# Recognition of the pseudopilin GspG by a nanobody

The target is GspG, the major pseudopilin of the type II secretion system of Gammaproteobacteria.

Target sequence: LASLVVPNLLGSKEKADRQKAISDIVALENALDMYRLDNGRYPTTEQGLEALIQQPANMADSRNYRTGGYIKRLPKDPWGNDYQYLSPGE

Starting nanobody, numbered sequentially rather than by an antibody scheme: QVQLQESGGGLEQAGDSLRLSCAASGLTVSDYAMGWFRQAPGKEREFVAYIGPGDGSTYYTNSVKGRFTISRDNAKNTVYLQMNSLKPEDTAVYYCARNQRPSRGIIHPLDTYWGQGTQVTVSS

Predicted starting complex, target first:
Amino acid sequence: LASLVVPNLLGSKEKADRQKAISDIVALENALDMYRLDNGRYPTTEQGLEALIQQPANMADSRNYRTGGYIKRLPKDPWGNDYQYLSPGE
Amino acid sequence: QVQLQESGGGLEQAGDSLRLSCAASGLTVSDYAMGWFRQAPGKEREFVAYIGPGDGSTYYTNSVKGRFTISRDNAKNTVYLQMNSLKPEDTAVYYCARNQRPSRGIIHPLDTYWGQGTQVTVSS
């Protein structure tokens, strides 16, 4: 009777952490696509994901940057680490 | 079914060089951000180097900048990690990795397919 409950509890935190990470990544990817739609390119690796919440100081053309950015805030992963970003370029 | 096969690990002395290879099957390596993570005993896996899809832009963790070089040979469908000036703190299992989806550049262990790993041991 009790054994059916115990295996489910052993896996639930890992599953929840994976789901959160995937949800965060999808949200970041959507914001990156909207950034590219407005600005003609993805942020550079040096500009980083911060470009999604605050207009980069070194943008060549800032006219199309969306007021308020592209995501409400940058999520952190389930362990409190920033997500890593390597620009795909255009 | 996608497989990543690492090779080239071994025992080296500090200051030596070593090249790791990651041969991929079931995908075209230039379509994905590909790279290397490493895991020392008792530690979490950590990012080492990544090479972006397409033009091959690269990114390195600070502790390996100037010493390690990631590269890609599209004809062999293989990614390499050239490790120069090895240090004992480079001792780890090195895992070839790729993003789960064709990437907009987000790299994360929980969204990554892994190889089996190759041991690199650096003695002083």

All structures and binding effects described here are computed predictions, and none has been measured.

## 1. H108Y

The edit H108Y, in the nanobody's CDR3, is predicted to diminish binding relative to the starting design, which serves as the reference. Binder His108 lies against target Ile25, Asp77 and Tyr83 and forms a hydrogen bond to Asp77. The tyrosine variant has no reliable modelled pose. Tyrosine can also donate a hydrogen bond, but its hydroxyl probably reaches too far to stand in for a histidine ring nitrogen.

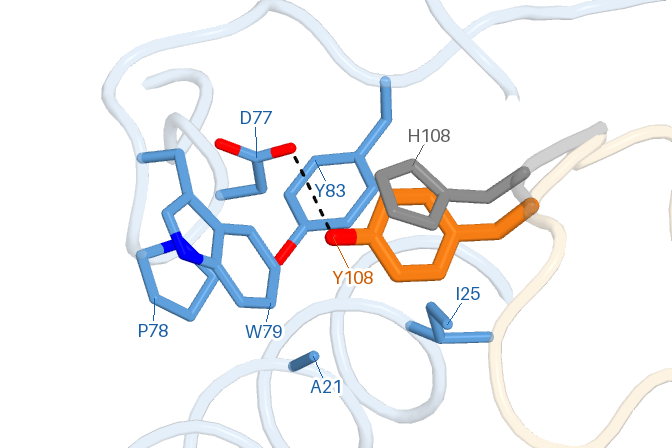
H108Y, with the old side chain in gray, the new one in orange and target residues, including Ile25, Asp77 and Tyr83, in blue. Each close-up shows one of several predicted models, with close polar atoms joined by dashes; the description keeps to bonds found in a majority of the models.

## 2. R104D

The variant carrying R104D in CDR3 underperforms in silico and is dropped. In the reference, binder Arg104 rests against target Glu29, Asp33 and Tyr42, forming a salt bridge with Asp33. With aspartate, the model cannot place the binder confidently. The charge reversal plausibly turns attraction to this acidic helix into repulsion.

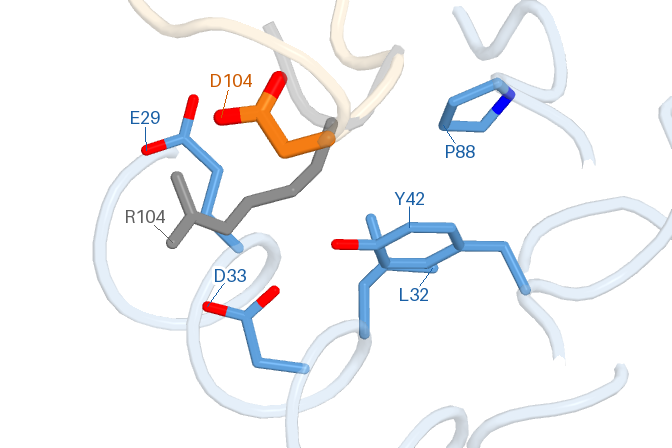
R104D beside target Glu29, Asp33 and Tyr42.

## 3. R101F

With R101F, also in CDR3, the nanobody is less likely to bind, by the model, and the reference stands. Binder Arg101 forms a salt bridge with target Glu29, which phenylalanine cannot do. The variant's pose is uncertain, so the missing charge is an inferred cause.

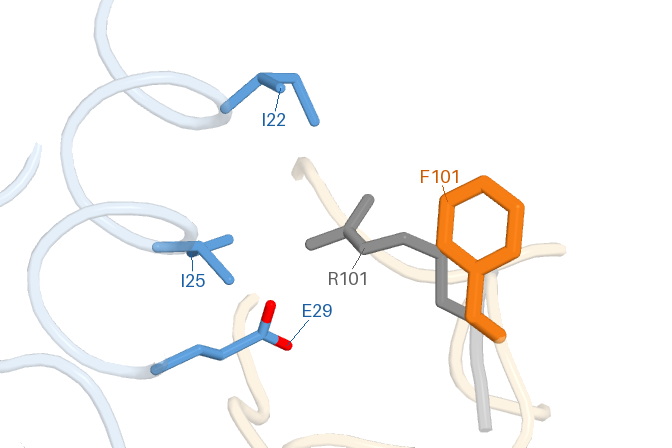
R101F laid onto the earlier design's pose, with target Ile22, Ile25 and Glu29.

## 4. H108I

The CDR3 edit H108I is predicted to diminish binding sharply and is not kept. Isoleucine offers neither a polar group for target Asp77 nor a flat ring to lie against Ile25 and Tyr83, and no dependable pose emerges. Hydrophobicity alone seems a poor substitute for histidine's shape and hydrogen bond.

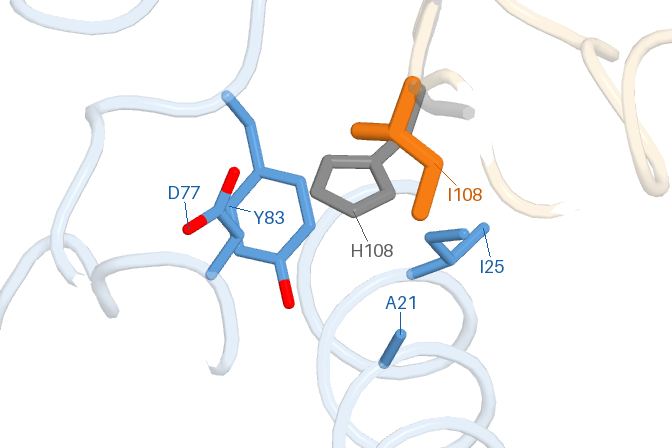
H108I among target Ala21, Ile25, Asp77 and Tyr83.

## 5. S57F

In CDR2, S57F gives a variant that underperforms in silico, leaving the reference unchanged. Binder Ser57 only grazes target Leu86 and Ser87, and phenylalanine finds no lasting partner. Binder Tyr50 gains packing against Leu86, without a net benefit. These small shifts do not clearly explain the decline.

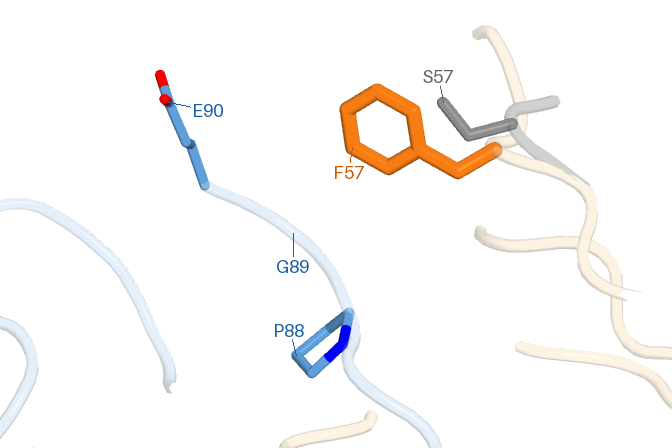
S57F with the old binder laid onto the new pose, showing target Pro88, Gly89 and Glu90.

## 6. R101Y

By the model, R101Y in CDR3 makes the nanobody less likely to bind, so arginine stays. The salt bridge to target Glu29 is again given up, and the binding geometry is unresolved. The similar outcomes of tyrosine and phenylalanine suggest that a hydroxyl cannot replace the positive charge, although a ring may also fit poorly here.

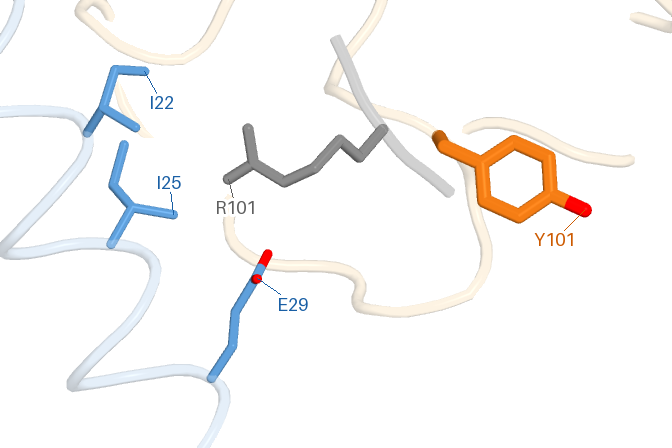
R101Y laid onto the earlier design's pose, with target Ile22, Ile25 and Glu29.

## 7. Y59L

The CDR2 edit Y59L is predicted to boost binding, and this variant becomes the reference. Both the binder's old tyrosine and its new leucine sit against target Leu86, so the contacts alone do not account for the gain. A smaller aliphatic side chain may fit this hydrophobic spot more easily than an aromatic ring.

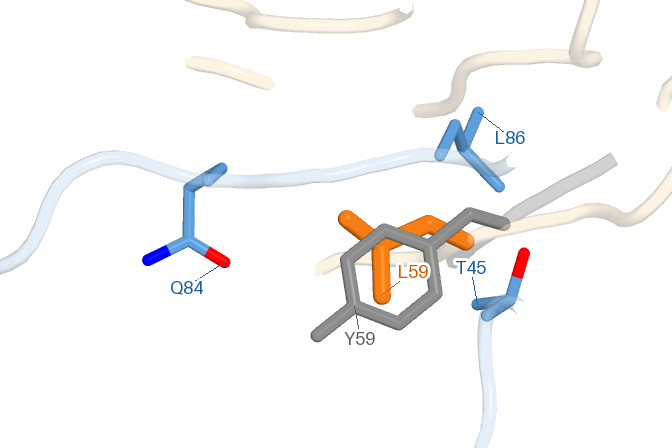
Y59L near target Thr45, Gln84 and Leu86.

## 8. S103G

Adding S103G in CDR3 yields a variant that strongly outperforms in silico and becomes the reference, with Y59L retained. Serine and glycine alike only brush target Pro88. The difference appears next door, where binder Arg104 leaves target Tyr42 and gains a salt bridge to Glu29 while keeping the one to Asp33. Glycine allows backbone angles that other residues disfavor, which may let the loop aim arginine more directly at the acidic helix.

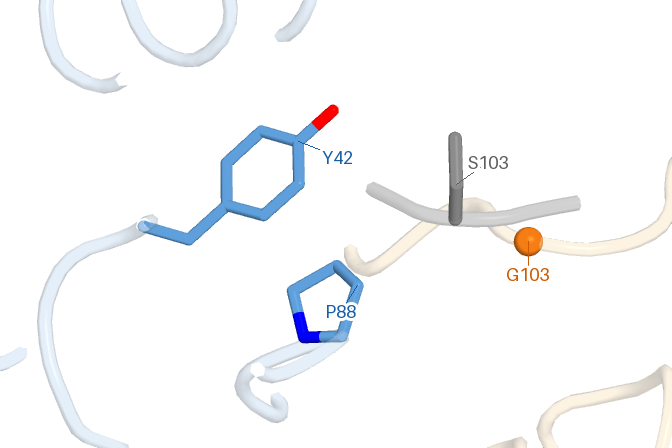
S103G with target Tyr42 and Pro88.

## 9. I107Y

The CDR3 edit I107Y leaves the nanobody much less likely to bind, by the model, and is discarded. Binder Ile107 makes a main-chain hydrogen bond with the backbone of target Gln84 and leans on Leu86. Tyrosine keeps the bond but loses the packing.

Elsewhere, binder Arg104 trades its Glu29 salt bridge for contact with target Tyr42, binder His108 shifts from target Ile25 to Trp79, and binder Ser57 settles against Leu86. The larger ring appears to disturb the seating of the whole loop.

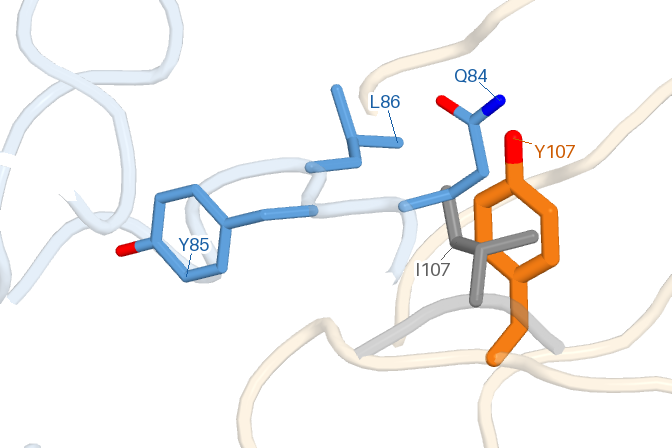
I107Y alongside target Gln84, Tyr85 and Leu86.

## 10. L59Y

Restoring the original CDR2 residue with L59Y is predicted to diminish binding greatly, so leucine remains. In the current reference, binder Leu59 makes only glancing contact with target Thr45, Gln84, Tyr85 and Leu86. Tyrosine presses more closely on Leu86, but binder Arg104 loses its salt bridge to target Glu29 and returns to Tyr42. Closer packing in one loop may come at the expense of better geometry in another.

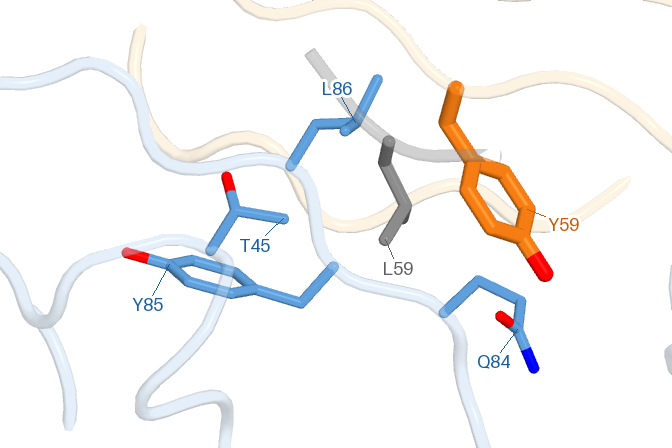
L59Y near target Thr45, Gln84, Tyr85 and Leu86.

## 11. H108L

The H108L variant, altered in CDR3, underperforms by a wide margin in silico and is set aside. In the reference, histidine contacts target Ile25 and Tyr83 and hydrogen-bonds to Asp77, whereas leucine gives no trustworthy pose. Together with the tyrosine and isoleucine results, this points to a preference for a compact ring with a well-placed polar atom.

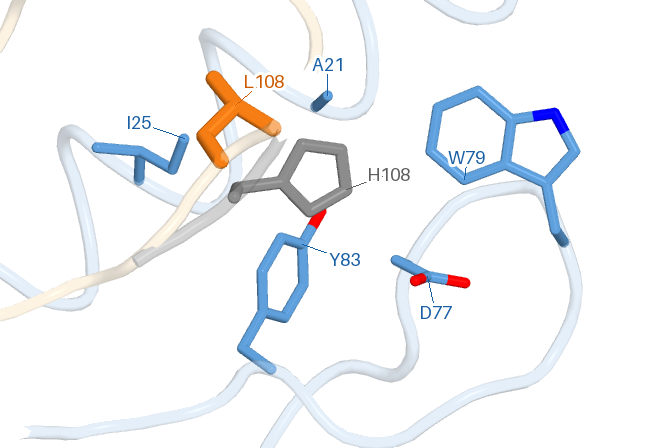
H108L among target Ile25, Asp77, Trp79 and Tyr83.

## 12. L59F

With L59F in CDR2, the model finds the nanobody far less likely to bind, and the reference holds. Phenylalanine replaces leucine's light contacts with packing against target Leu1 and Leu86. Once more, binder Arg104 gives up the salt bridge to target Glu29 and moves against Tyr42. Since phenylalanine behaves like tyrosine, the likely problem is aromatic bulk rather than the hydroxyl.

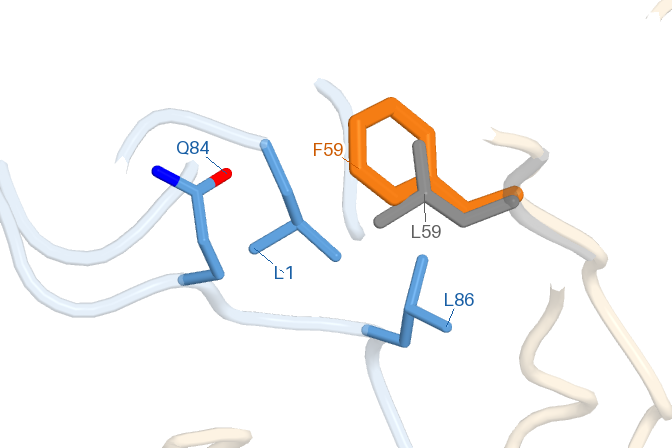
L59F with the old binder laid onto the new pose, showing target Leu1, Gln84 and Leu86.

## 13. L110D

The edit L110D, late in CDR3, is predicted to diminish binding severely and is not carried forward. Binder Leu110 nestles against target Arg18 and Trp79, while the aspartate variant cannot be positioned with confidence. Aspartate could in principle pair with Arg18, but the site seems to favor a nonpolar group against the tryptophan ring and the arginine's hydrocarbon stem.

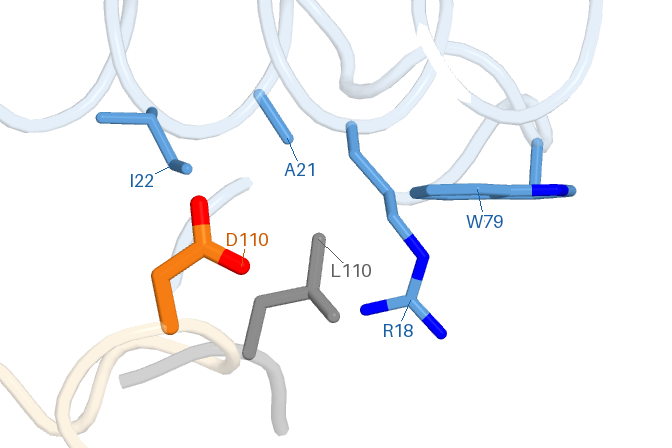
L110D laid onto the earlier design's pose, with target Arg18, Ala21, Ile22 and Trp79.

## 14. G54N

The variant with G54N in CDR2 outperforms in silico and becomes the reference, keeping Y59L and S103G. Binder Gly54 has no persistent contact with the target, whereas Asn54 forms a hydrogen bond to the backbone of target Pro88. Proline has no backbone NH, so the asparagine amide presumably donates to its carbonyl oxygen. This added anchor is a plausible source of the gain.

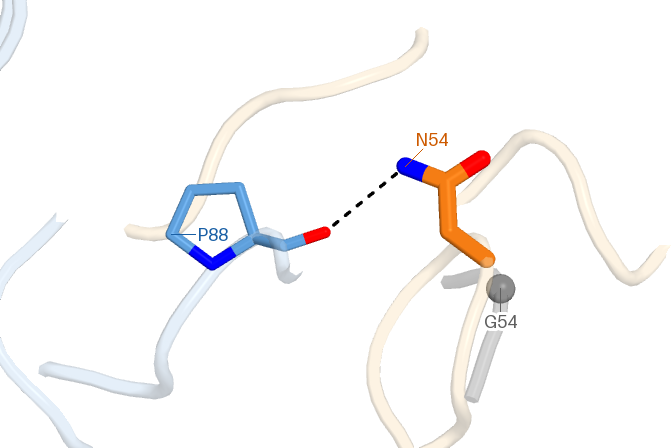
G54N beside target Pro88.

## 15. R104N

By the model, the CDR3 edit R104N makes the nanobody much less likely to bind, and arginine is retained. Binder Asn104 is well connected: it touches target Glu29, Leu32 and Tyr42 and hydrogen-bonds to Asp33 and the Glu29 backbone. However, the salt bridges to Glu29 and Asp33 are gone, as is the bond from binder Asn54 to target Pro88. Neutral hydrogen bonds apparently cannot replace a positive charge on this acidic patch, a reading that also fits R104D.

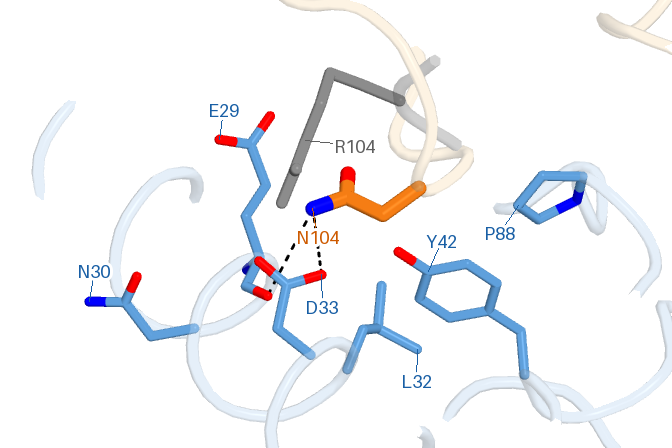
R104N with target Glu29, Leu32, Asp33 and Tyr42.

## 16. P53L

The P53L variant, altered in CDR2, underperforms heavily in silico, and the reference is unchanged. Binder Pro53 fits against target Pro88, which leucine scarcely reaches despite its greater size. Proline probably supplies both a matching surface and a backbone constraint that shapes the loop.

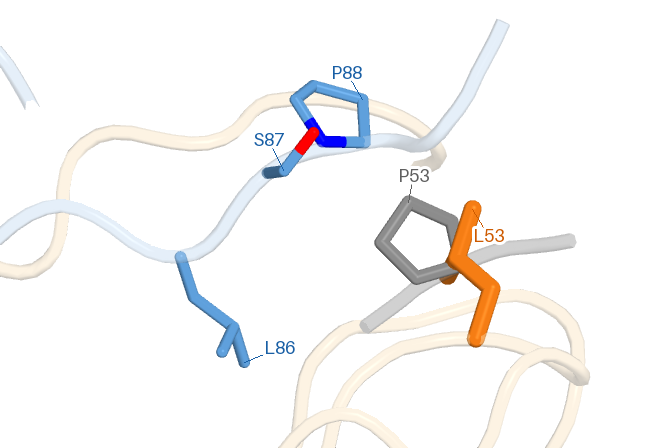
P53L near target Leu86, Ser87 and Pro88.

## The final design

The best design overall is variant 14, which combines G54N, Y59L and S103G. It far outperforms the starting nanobody in silico, and its interface is modelled with confidence.

Final sequence: QVQLQESGGGLEQAGDSLRLSCAASGLTVSDYAMGWFRQAPGKEREFVAYIGPNDGSTLYTNSVKGRFTISRDNAKNTVYLQMNSLKPEDTAVYYCARNQRPGRGIIHPLDTYWGQGTQVTVSS

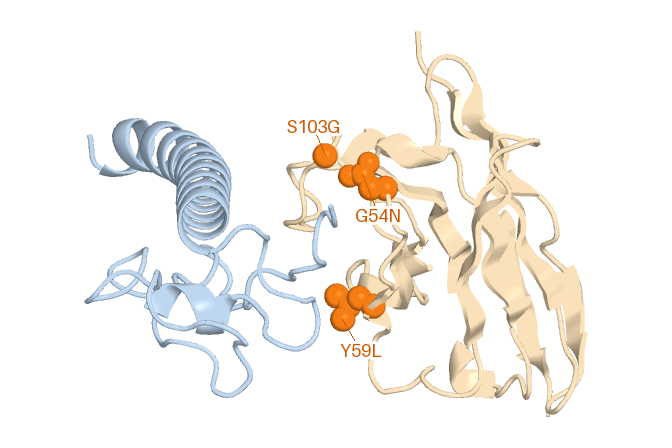
The whole final complex, with the target in pale blue, the binder in pale orange and side chains that differ from the start as orange spheres.

## What GspG wants from a binder

The predictions favor an interface carried mainly by CDR3, with positive charge facing the target's acidic helix. Binder Arg101 pairs with target Glu29, and binder Arg104 with Glu29 and Asp33. Glycine at binder position 103 appears to assist that arrangement. Histidine is preferred at 108, where it bonds to target Asp77, and nonpolar leucine at 110, against target Arg18 and Trp79.

In the middle of the loop, binder Gly105 and Ile107 pair backbone to backbone with target Leu86 and Gln84, respectively. Binder Ile106 occupies a hydrophobic patch formed by target Ile25, Leu28, Leu32, Leu49 and Tyr83. Binder Asp111 lies against Ile25 but also near the like charge of target Glu29. No variant tests positions 105, 106 or 111, so their roles rest on the modelled structure alone.

In CDR2, the predictions favor modest side chains: proline at 53 and asparagine at 54 to engage target Pro88, serine at 57, which hydrogen-bonds to target Thr45 in the final design, and leucine at 59.

They disfavor removing either arginine's charge, replacing His108 with an aliphatic residue or tyrosine, placing an acid at 110 and exchanging Pro53 for leucine. They also disfavor the aromatic side chains tried at binder positions 57, 59 and 107, even where these bring new packing.